# Reshaping a nanobody against a gamma-butyrobetaine hydroxylase-like domain

Two stretches of beta strand, their adjoining loops and a tryptophan from a helix made up the surface covered by this nanobody. The patch offered both nonpolar side chains to lean against and backbone groups available for hydrogen bonding. It belonged to a gamma-butyrobetaine hydroxylase-like N-terminal domain-containing protein from Pseudomonadota.

Target sequence: MARPTDIKLHQKSRVLELHFDDGFECNLTCEYLRVNSPSAEVQGHGPGQEVLQVGKENVGITALTPSGNYALKIHFDDGHDSGLFTWQYLHGLGKHYEENWQRYLDKLQAAGKSRKA

Starting nanobody: EVQLVESGGRLVRTGGSLRLSCAASGDTSSLFVMGWFRQAPGKEREVVAEIMLSIGTTWHADFVKGRFTISRDNAKNTVYLQMNSLKPEDTAVYYCAASNYYRGRGEYDHWGQGTQVTVSS

Predicted structure:
Amino acid sequence: MARPTDIKLHQKSRVLELHFDDGFECNLTCEYLRVNSPSAEVQGHGPGQEVLQVGKENVGITALTPSGNYALKIHFDDGHDSGLFTWQYLHGLGKHYEENWQRYLDKLQAAGKSRKA
Amino acid sequence: EVQLVESGGRLVRTGGSLRLSCAASGDTSSLFVMGWFRQAPGKEREVVAEIMLSIGTTWHADFVKGRFTISRDNAKNTVYLQMNSLKPEDTAVYYCAASNYYRGRGEYDHWGQGTQVTVSS
């Protein structure tokens, strides 16, 4: 499993920058992380129970805390902090950023929603 | 509460080496990050190096890269700053800092009292 070698929190641009020991580097926006949070609020209790997140385009990260050596708890400024982002999950979010982001936009359009609050 | 005790600051000559230590005590089980900062007379405090305790990653400011190394004692909540090839511009009060929450480089909750490093020509 890929392990982190650097973590950079860019507060002004609302980006979490991650570097992994396989050489992969990615910039994950706070919005992207928030709408893909691995929490029950977002993912539900199983496949097909995901809850479409709207109005998160201006969400930021207030803080990071560890969960063991395998995951990161991300504290968002909308009060959401219930997702534990494993390094494997974060790596996958980075690798599949374009696919996941387009899927999210498609879901918004299909639901007649937008990214705006 | 967390208490930080720095040690090791002293007068050294240009080109010399020095190792600073920072021991954390008290409620340390939740510490995520520790770092070294410095403040020279008339200058703003600046971050020198940082280590994320739970994962072991380190960062060093460009102005000390290759010369200073932050490290930790695996058995204790103690971090070190190994300072090599010291220059007069490294003269400053060096502070240890720590936090349970990482909010970005330079934003820490707990601070030591500082230790003076003076580099003479």
């Amino acid at each position: 499993m890929a392990r982190p070698t650097d973590i950079k929190l860019h507060q002004k641009s609302r980006v979490l920058e991650l570097h992994f020991d396989d050489g992969f580097e990615c910039n994950l926006t706070c919005e992207y992380l928030r709408v893909n949070s691995p929490s029950a609020e977002v993912q539900g209790h199983g496949p097909g129970q995901e809850v479409l997140q709207v109005g998160k385009e201006n969400v930021g990260i207030t803080a990071l805390t560890p969960s063991g050596n395998y995951a990161l708890k991300i504290h968002f400024d909308d009060g959401h902090d219930s997702g534990l982002f494993t390094w494997q999950y974060l790596h996958g979010l980075g690798k599949h950023y374009e696919e996941n982001w387009q899927r999210y936009l498609d879901k918004l359009q299909a639901a007649g929603k937008s990214r705006k609050a | 509460e967390v208490q930080l005790v720095e040690s090791g600051g002293r007068l050294v000559r240009t080109g010399g080496s020095l190792r600073l230590s920072c021991a954390a005590s008290g409620d340390t089980s939740s510490l995520f990050v520790m770092g070294w900062f410095r403040q020279a007379p008339g200058k703003e405090r600046e971050v020198v190096a940082e280590i994320m305790l739970s994962i072991g990653t380190t960062w060093h400011a460009d102005f000390v890269k290759g010369r200073f190394t932050i490290s930790r004692d695996n058995a204790k909540n103690t971090v070190y700053l190994q300072m090599n090839s010291l220059k007069p511009e490294d003269t400053a009060v060096y502070y240890c800092a720590a936090s349970n929450y990482y909010r970005g480089r330079g934003e820490y909750d707990h601070w030591g009292q500082g230790t003076q490093v003076t580099v003479s020509s």

All structures and outcomes here were predicted by a model, and none was checked in the laboratory. Residues are numbered sequentially along each chain, without an antibody numbering scheme.

All three of the nanobody's binding loops met the target at the start. In CDR1, Phe32 lay against target Leu64, Thr65, Pro66 and Leu72. In CDR2, Met52, Ile55 and Thr57 covered the target's N-terminal stretch, with Ile55 also reaching target Trp87. In CDR3, Tyr101, Tyr102 and Arg103 gathered around target Gln11 and the strand from Ala63 to Thr65. A script chose the changes, and each candidate was built from the running best and compared with it.

## Candidate 1: Phe32Ile

Isoleucine replaced the CDR1 ring that touched target Leu64, Thr65, Pro66 and Leu72. The calculation strongly disfavored the change. The nanobody could no longer be placed reliably, perhaps because a shorter, branched side chain could not cover the patch as a flat ring did.

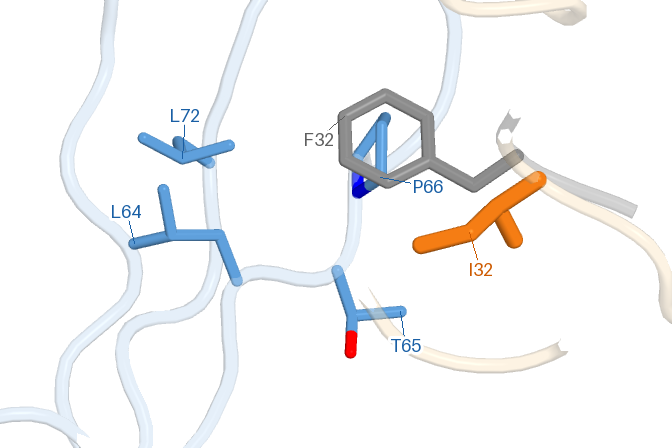
Phe32Ile, with the old side chain in gray, the new one in orange, and target Leu64, Thr65, Pro66 and Leu72 in blue. These views use one predicted model apiece and draw its polar contacts as dashes; a bond that most other predictions lack is treated as absent in the text.

## Candidate 2: Tyr101Leu

In CDR3, Tyr101 rested against target Ala63 and Thr65 and was changed to leucine. This candidate ranked higher and became the running best, so Leu101 was carried forward. Leucine touched the same target residues. Their small side chains may have suited a compact aliphatic partner better than a bulky phenol, although the contacts alone did not explain the gain.

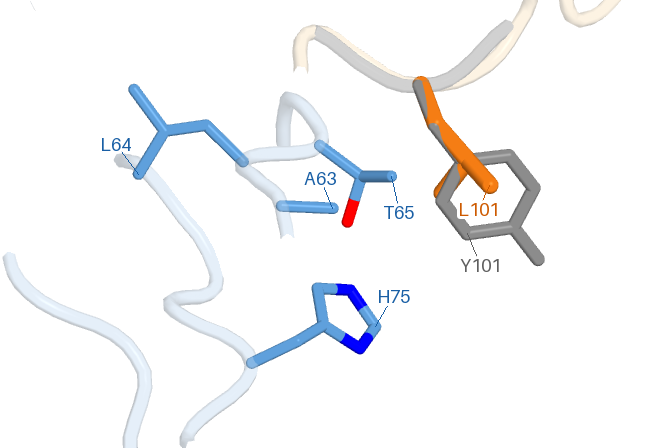
Tyr101Leu beside target Ala63, Leu64, Thr65 and His75.

## Candidate 3: Phe32Leu and Met52Val

In the running best, Phe32 contacted target Leu64, Thr65 and Pro66, while Met52 in CDR2 met target Ile7. Changing them to leucine and valine, respectively, was expected to hurt considerably. No dependable binding arrangement emerged. Both replacements were hydrophobic but shorter, suggesting that reach and shape mattered, though their effects could not be separated.

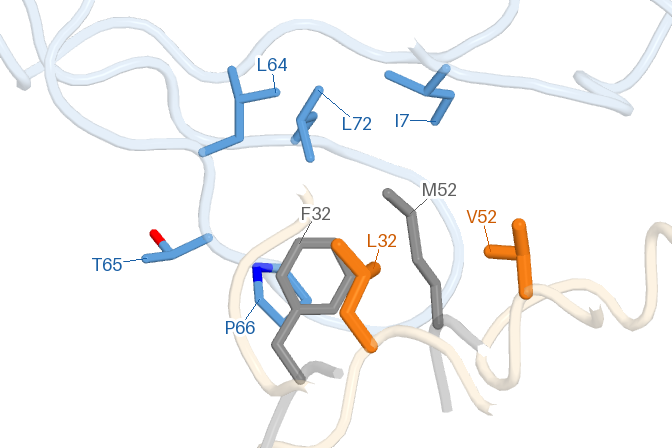
Phe32Leu and Met52Val with target Ile7, Leu64, Thr65, Pro66 and Leu72.

## Candidate 4: Ile55Ala

Ile55, the CDR2 residue leaning on the target's helical Trp87, became alanine. By the model, this nanobody was far less likely to bind. Its position on the target was uncertain, and alanine's lone methyl group was probably too small to preserve the hydrophobic contact with the indole ring.

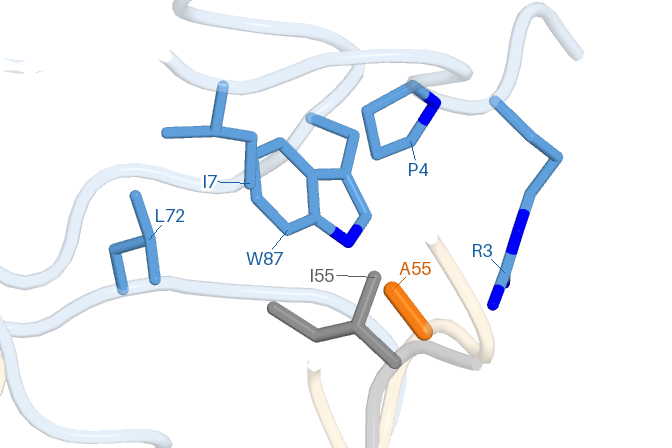
Ile55Ala among target Arg3, Pro4, Ile7, Leu72 and Trp87.

## Candidate 5: Ser54Asn and Tyr102Leu

Asparagine replaced Ser54 in CDR2, which hydrogen-bonded to the backbone of target Gly68. Leucine replaced Tyr102 in CDR3, which lay against target Leu64 and paired with it backbone to backbone. Together the changes were computed to be highly unfavorable. The model found no convincing complex. A disturbed hydrogen bond at position 54, the missing ring at 102, or both could have been responsible.

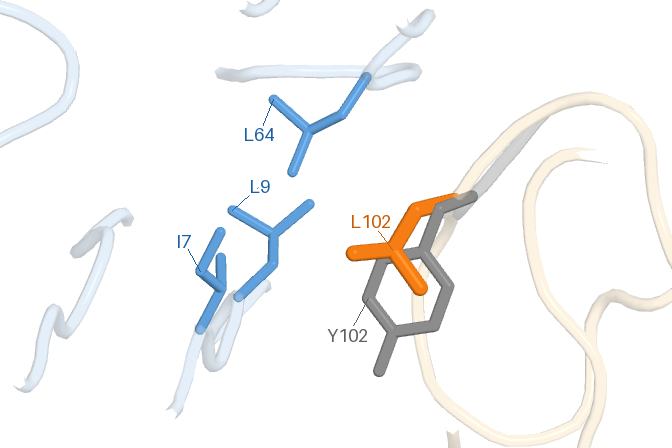
Tyr102Leu near target Ile7, Leu9 and Leu64.

## Candidate 6: Arg103Thr

Arg103 in CDR3, whose backbone hydrogen-bonded to target Gln11, became threonine. The candidate ranked far lower and had no well-defined placement. A backbone bond does not require arginine, so that contact left the result unexplained. The side chain may have influenced the shape of the loop.

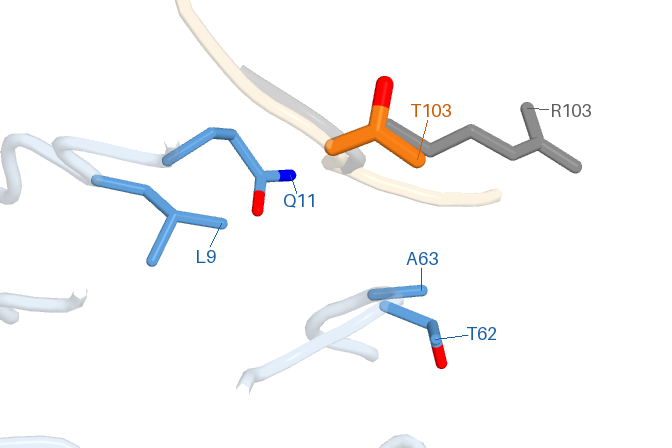
Arg103Thr with target Leu9, Gln11, Thr62 and Ala63.

## Candidate 7: Thr57Glu and Tyr102Phe

This candidate put glutamate in place of Thr57, which touched target Pro4 and Thr5, and removed the hydroxyl from Tyr102, the partner of target Leu64. The pair was heavily disfavored by the calculation, leaving no trustworthy contacts to inspect. A longer, charged side chain may have fitted poorly at 57, or the tyrosine hydroxyl may have mattered.

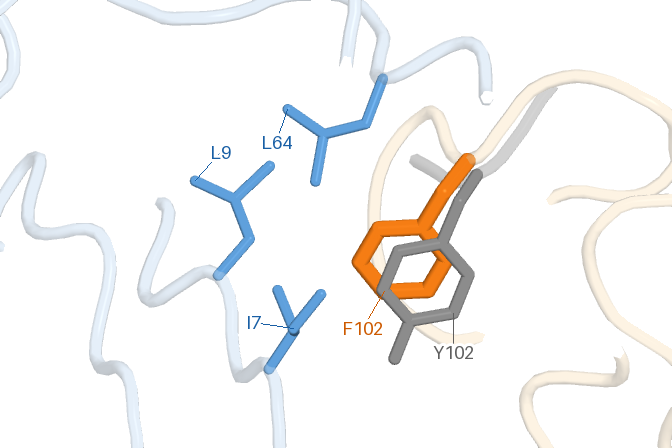
Tyr102Phe beside target Ile7, Leu9 and Leu64.

## Candidate 8: Met52Leu

Leucine took the place of Met52, which sat against target Ile7. The change was expected to hurt. Leu52 only grazed target Asp6 and Ile7, and neighboring CDR2 contacts shifted. Ile55 lost target Trp87 and met Pro4, while Thr57 gained contact with target Asp6 and a hydrogen bond to the backbone of Thr5. These additions did not compensate, suggesting that methionine's long, flexible chain seated the loop better.

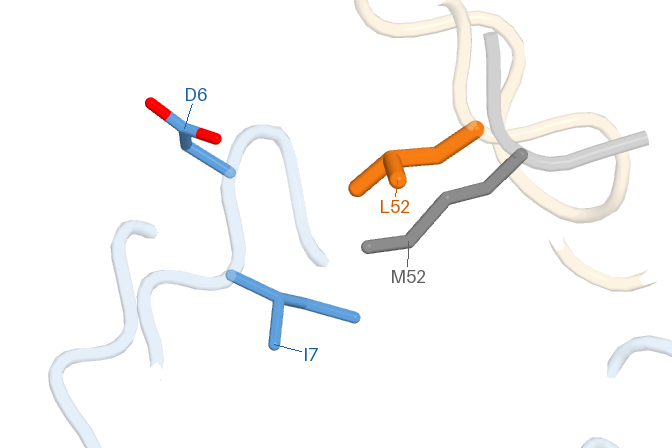
Met52Leu next to target Asp6 and Ile7.

## Candidate 9: Ser54Tyr

Ser54, with its hydrogen bond to the backbone of target Gly68, was changed to tyrosine. The result ranked much lower than the running best. Tyr54 lay against target Pro66, and the hydrogen bond was gone. A ring resting on proline was apparently a poor trade for a small polar group positioned to meet the target's loop.

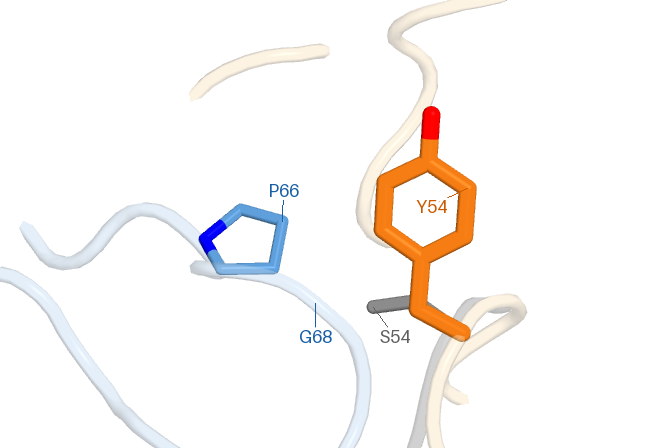
Ser54Tyr with target Pro66 and Gly68.

## Candidate 10: Arg103Ser

Serine replaced Arg103, the residue linked through its backbone to target Gln11. The model made binding much less likely and could not settle on an orientation. Since serine lacks threonine's branch, branching alone could not explain both results. Arginine's length or charge probably contributed in a way its contacts did not reveal.

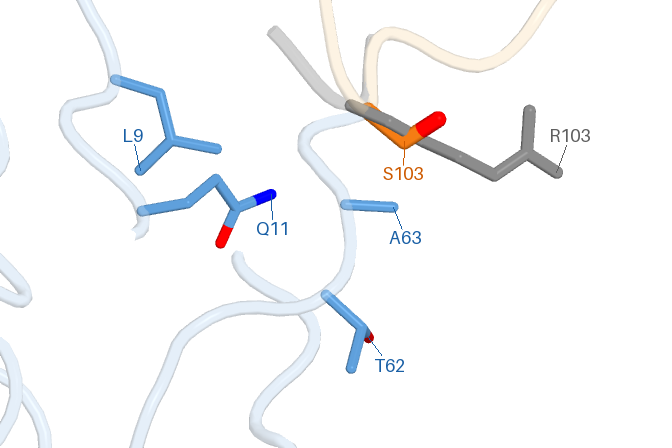
Arg103Ser near target Leu9, Gln11, Thr62 and Ala63.

## Candidate 11: Arg105Met

Arg105 in CDR3 formed a salt bridge with target Asp6 and was exchanged for uncharged methionine. This was computed to be very unfavorable. Met105 found no consistent partner on the target. Nearby, Tyr102 gained contact with target Leu9, while Leu101 lost target Ala63. The cost may have come from giving up the charge pair with too little gained in return.

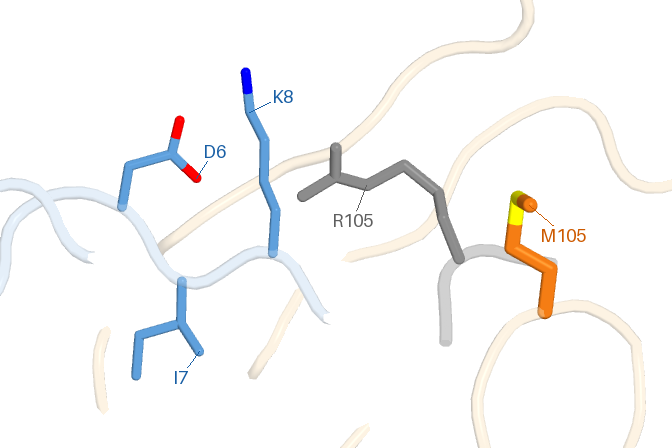
Arg105Met alongside target Asp6, Ile7 and Lys8.

## Candidate 12: Phe32Tyr

This change added a hydroxyl to the CDR1 ring that covered target Leu64, Thr65 and Pro66. It was expected to hurt badly, and the geometry of the complex became uncertain. The largely nonpolar site may have lacked room or a hydrogen-bond partner for the hydroxyl. Taken with Phe32Ile, this pointed to a preference for phenylalanine's particular shape and nonpolar tip.

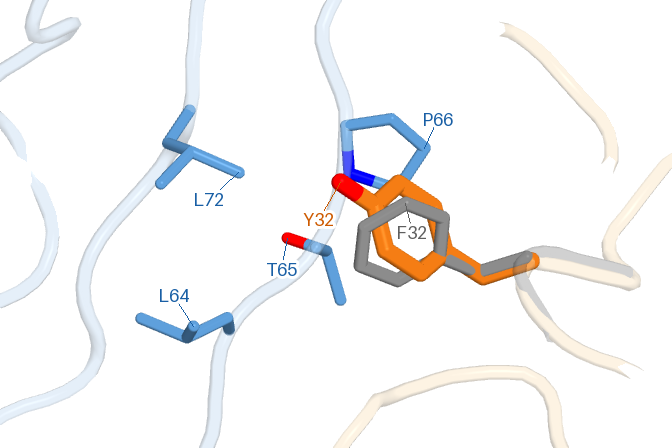
Phe32Tyr laid onto the earlier design's pose, with target Leu64, Thr65, Pro66 and Leu72.

## Candidate 13: Ser54Tyr and Tyr102Ile

Ser54, bonded to the backbone of target Gly68, became tyrosine, while Tyr102, paired with target Leu64, became isoleucine. The calculation disfavored the combination by a wide margin and gave no reliable placement. Ser54Tyr had already been costly alone, so the isoleucine's share remained unknown.

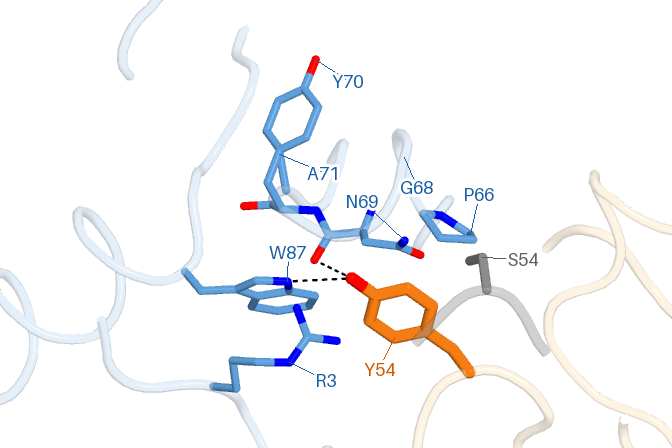
Ser54Tyr amid target residues including Pro66, Gly68, Asn69 and Trp87.

## Candidate 14: Tyr102His

Histidine replaced Tyr102, which met target Leu64 through both close contact and a backbone hydrogen bond. This candidate ranked far below the running best, with no clear binding mode. As a single change, it showed that the side chain mattered to the prediction, even though histidine could in principle make the same backbone bond. Its smaller, more polar ring probably suited the leucine less well.

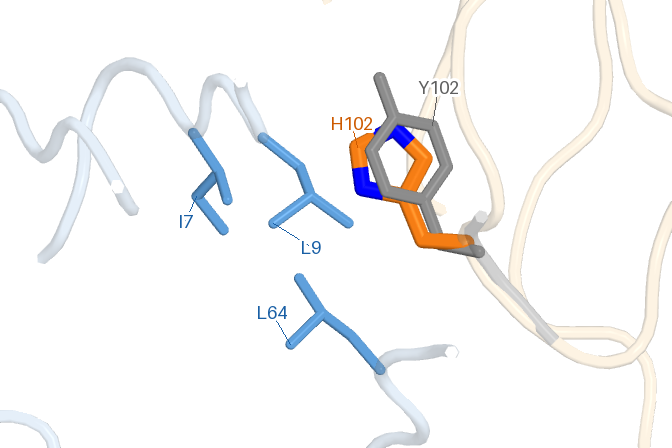
Tyr102His overlaid on the earlier design's pose, with target Ile7, Leu9 and Leu64.

## Candidate 15: Thr57Tyr

Thr57 in CDR2, in contact with target Pro4 and Thr5, was changed to tyrosine. Binding became far less likely, by the model. No credible arrangement was found, possibly because the large ring kept the loop from approaching the target's N-terminal strand.

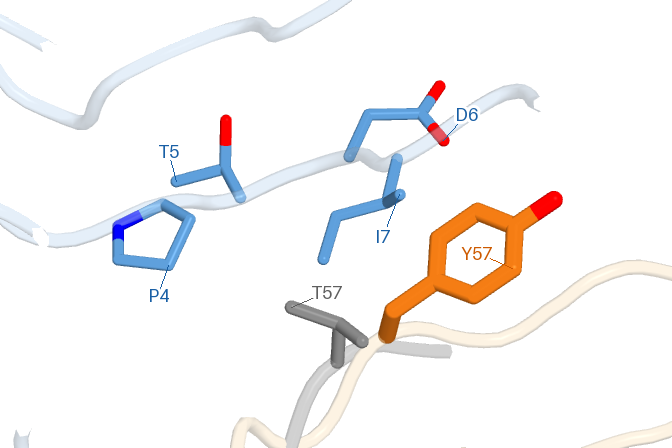
Thr57Tyr beside target Pro4, Thr5, Asp6 and Ile7.

## Candidate 16: Thr57Tyr and Tyr102Ile

Tyrosine replaced Thr57 next to target Pro4 and Thr5, and isoleucine replaced Tyr102 next to target Leu64. The pair was computed to be strongly unfavorable, and the nanobody's position was unresolved. Tyr102Ile did not rescue Thr57Tyr, but its own effect could not be read from this combination.

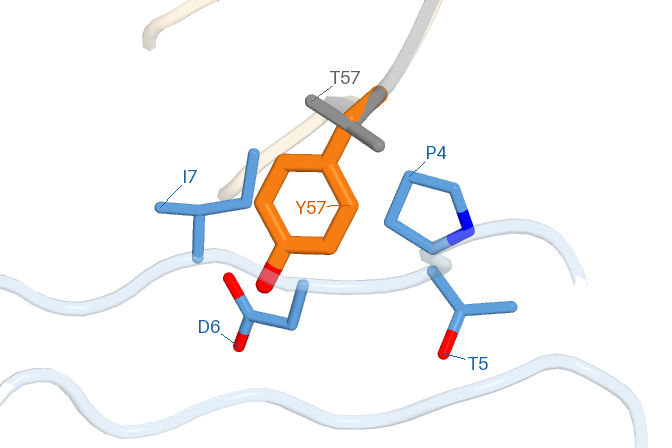
Thr57Tyr superimposed on the earlier design's pose, with target Pro4, Thr5, Asp6 and Ile7.

## Candidate 17: Thr57Ala and Arg105Leu

Thr57, which touched target Pro4 and Thr5, became alanine, and Arg105, salt-bridged to target Asp6, became leucine. The calculation favored this candidate, and both changes entered the running best.

Ala57 nestled against target Pro4, Asp6 and Ile7, while Leu105 gave up the salt bridge and met target Gln11. Unchanged nanobody residues gained contacts too. Thr58 formed backbone-to-backbone hydrogen bonds with target Thr5 and Ile7, and Glu50 made a salt bridge with target Lys8.

A smaller residue at 57 may have let CDR2 pair with the target strand, as neighboring strands do in a beta sheet. That would fit the poor showing of candidates with larger residues there. The new contacts may also have offset the lost Asp6 bridge in a way that Arg105Met could not. Neither change was tried alone, so the credit belonged to the pair.

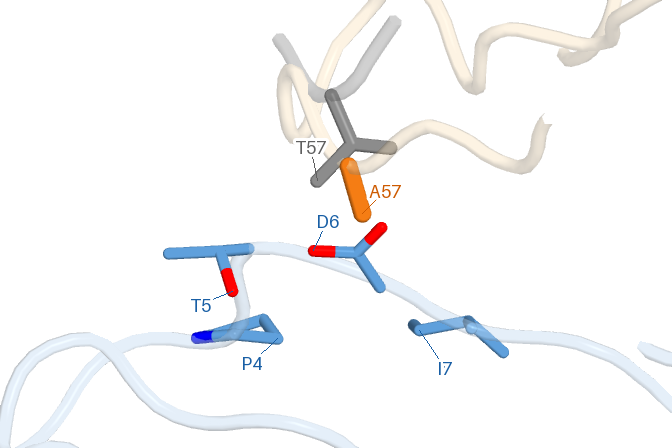
Thr57Ala with target Pro4, Thr5, Asp6 and Ile7.

## The final design: Thr57Ala, Tyr101Leu and Arg105Leu

The best design overall carried these three changes. It ranked far higher than the starting nanobody, and its interface was predicted with confidence.

Final nanobody: EVQLVESGGRLVRTGGSLRLSCAASGDTSSLFVMGWFRQAPGKEREVVAEIMLSIGATWHADFVKGRFTISRDNAKNTVYLQMNSLKPEDTAVYYCAASNLYRGLGEYDHWGQGTQVTVSS

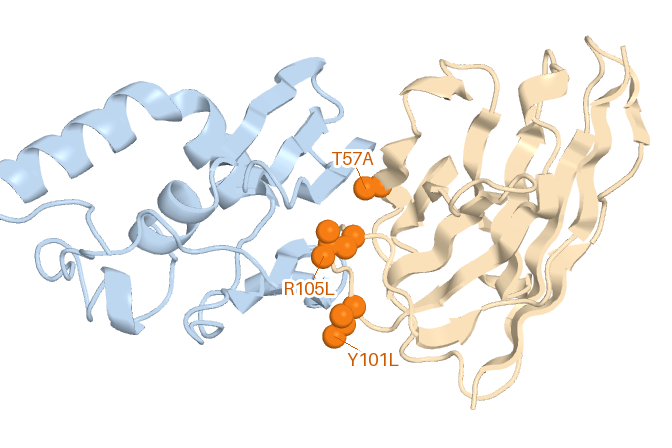
The whole final complex, with the target in pale blue, the nanobody in pale orange and the side chains that differ from the start as orange spheres.

## What this target wants from a binder

Along the target's Ala63 to Pro66 stretch, the predictions favored closely matched hydrophobic shapes: leucine at nanobody position 101, phenylalanine at 32 and tyrosine at 102. In the final design, Tyr102 lay against target Leu9 and Leu64 and hydrogen-bonded to the backbone of each. Even aromatic substitutes were strongly disfavored at 32 and 102.

Along the target's N-terminal strand, the predictions favored a small alanine at 57 together with leucine at 105. That combination came with backbone pairing through nanobody Thr58, and with Glu50 and Trp59 meeting target Lys8. Elsewhere, they favored keeping flexible Met52 against target Ile7, bulky nonpolar Ile55 against target Trp87, small polar Ser54 and, for less obvious reasons, Arg103 beside target Gln11.

The changes to avoid, by the model, were large rings at 54 or 57, shorter side chains at 52, 55 or 103, and removing the salt bridge at 105 without enough new contact to make up for it.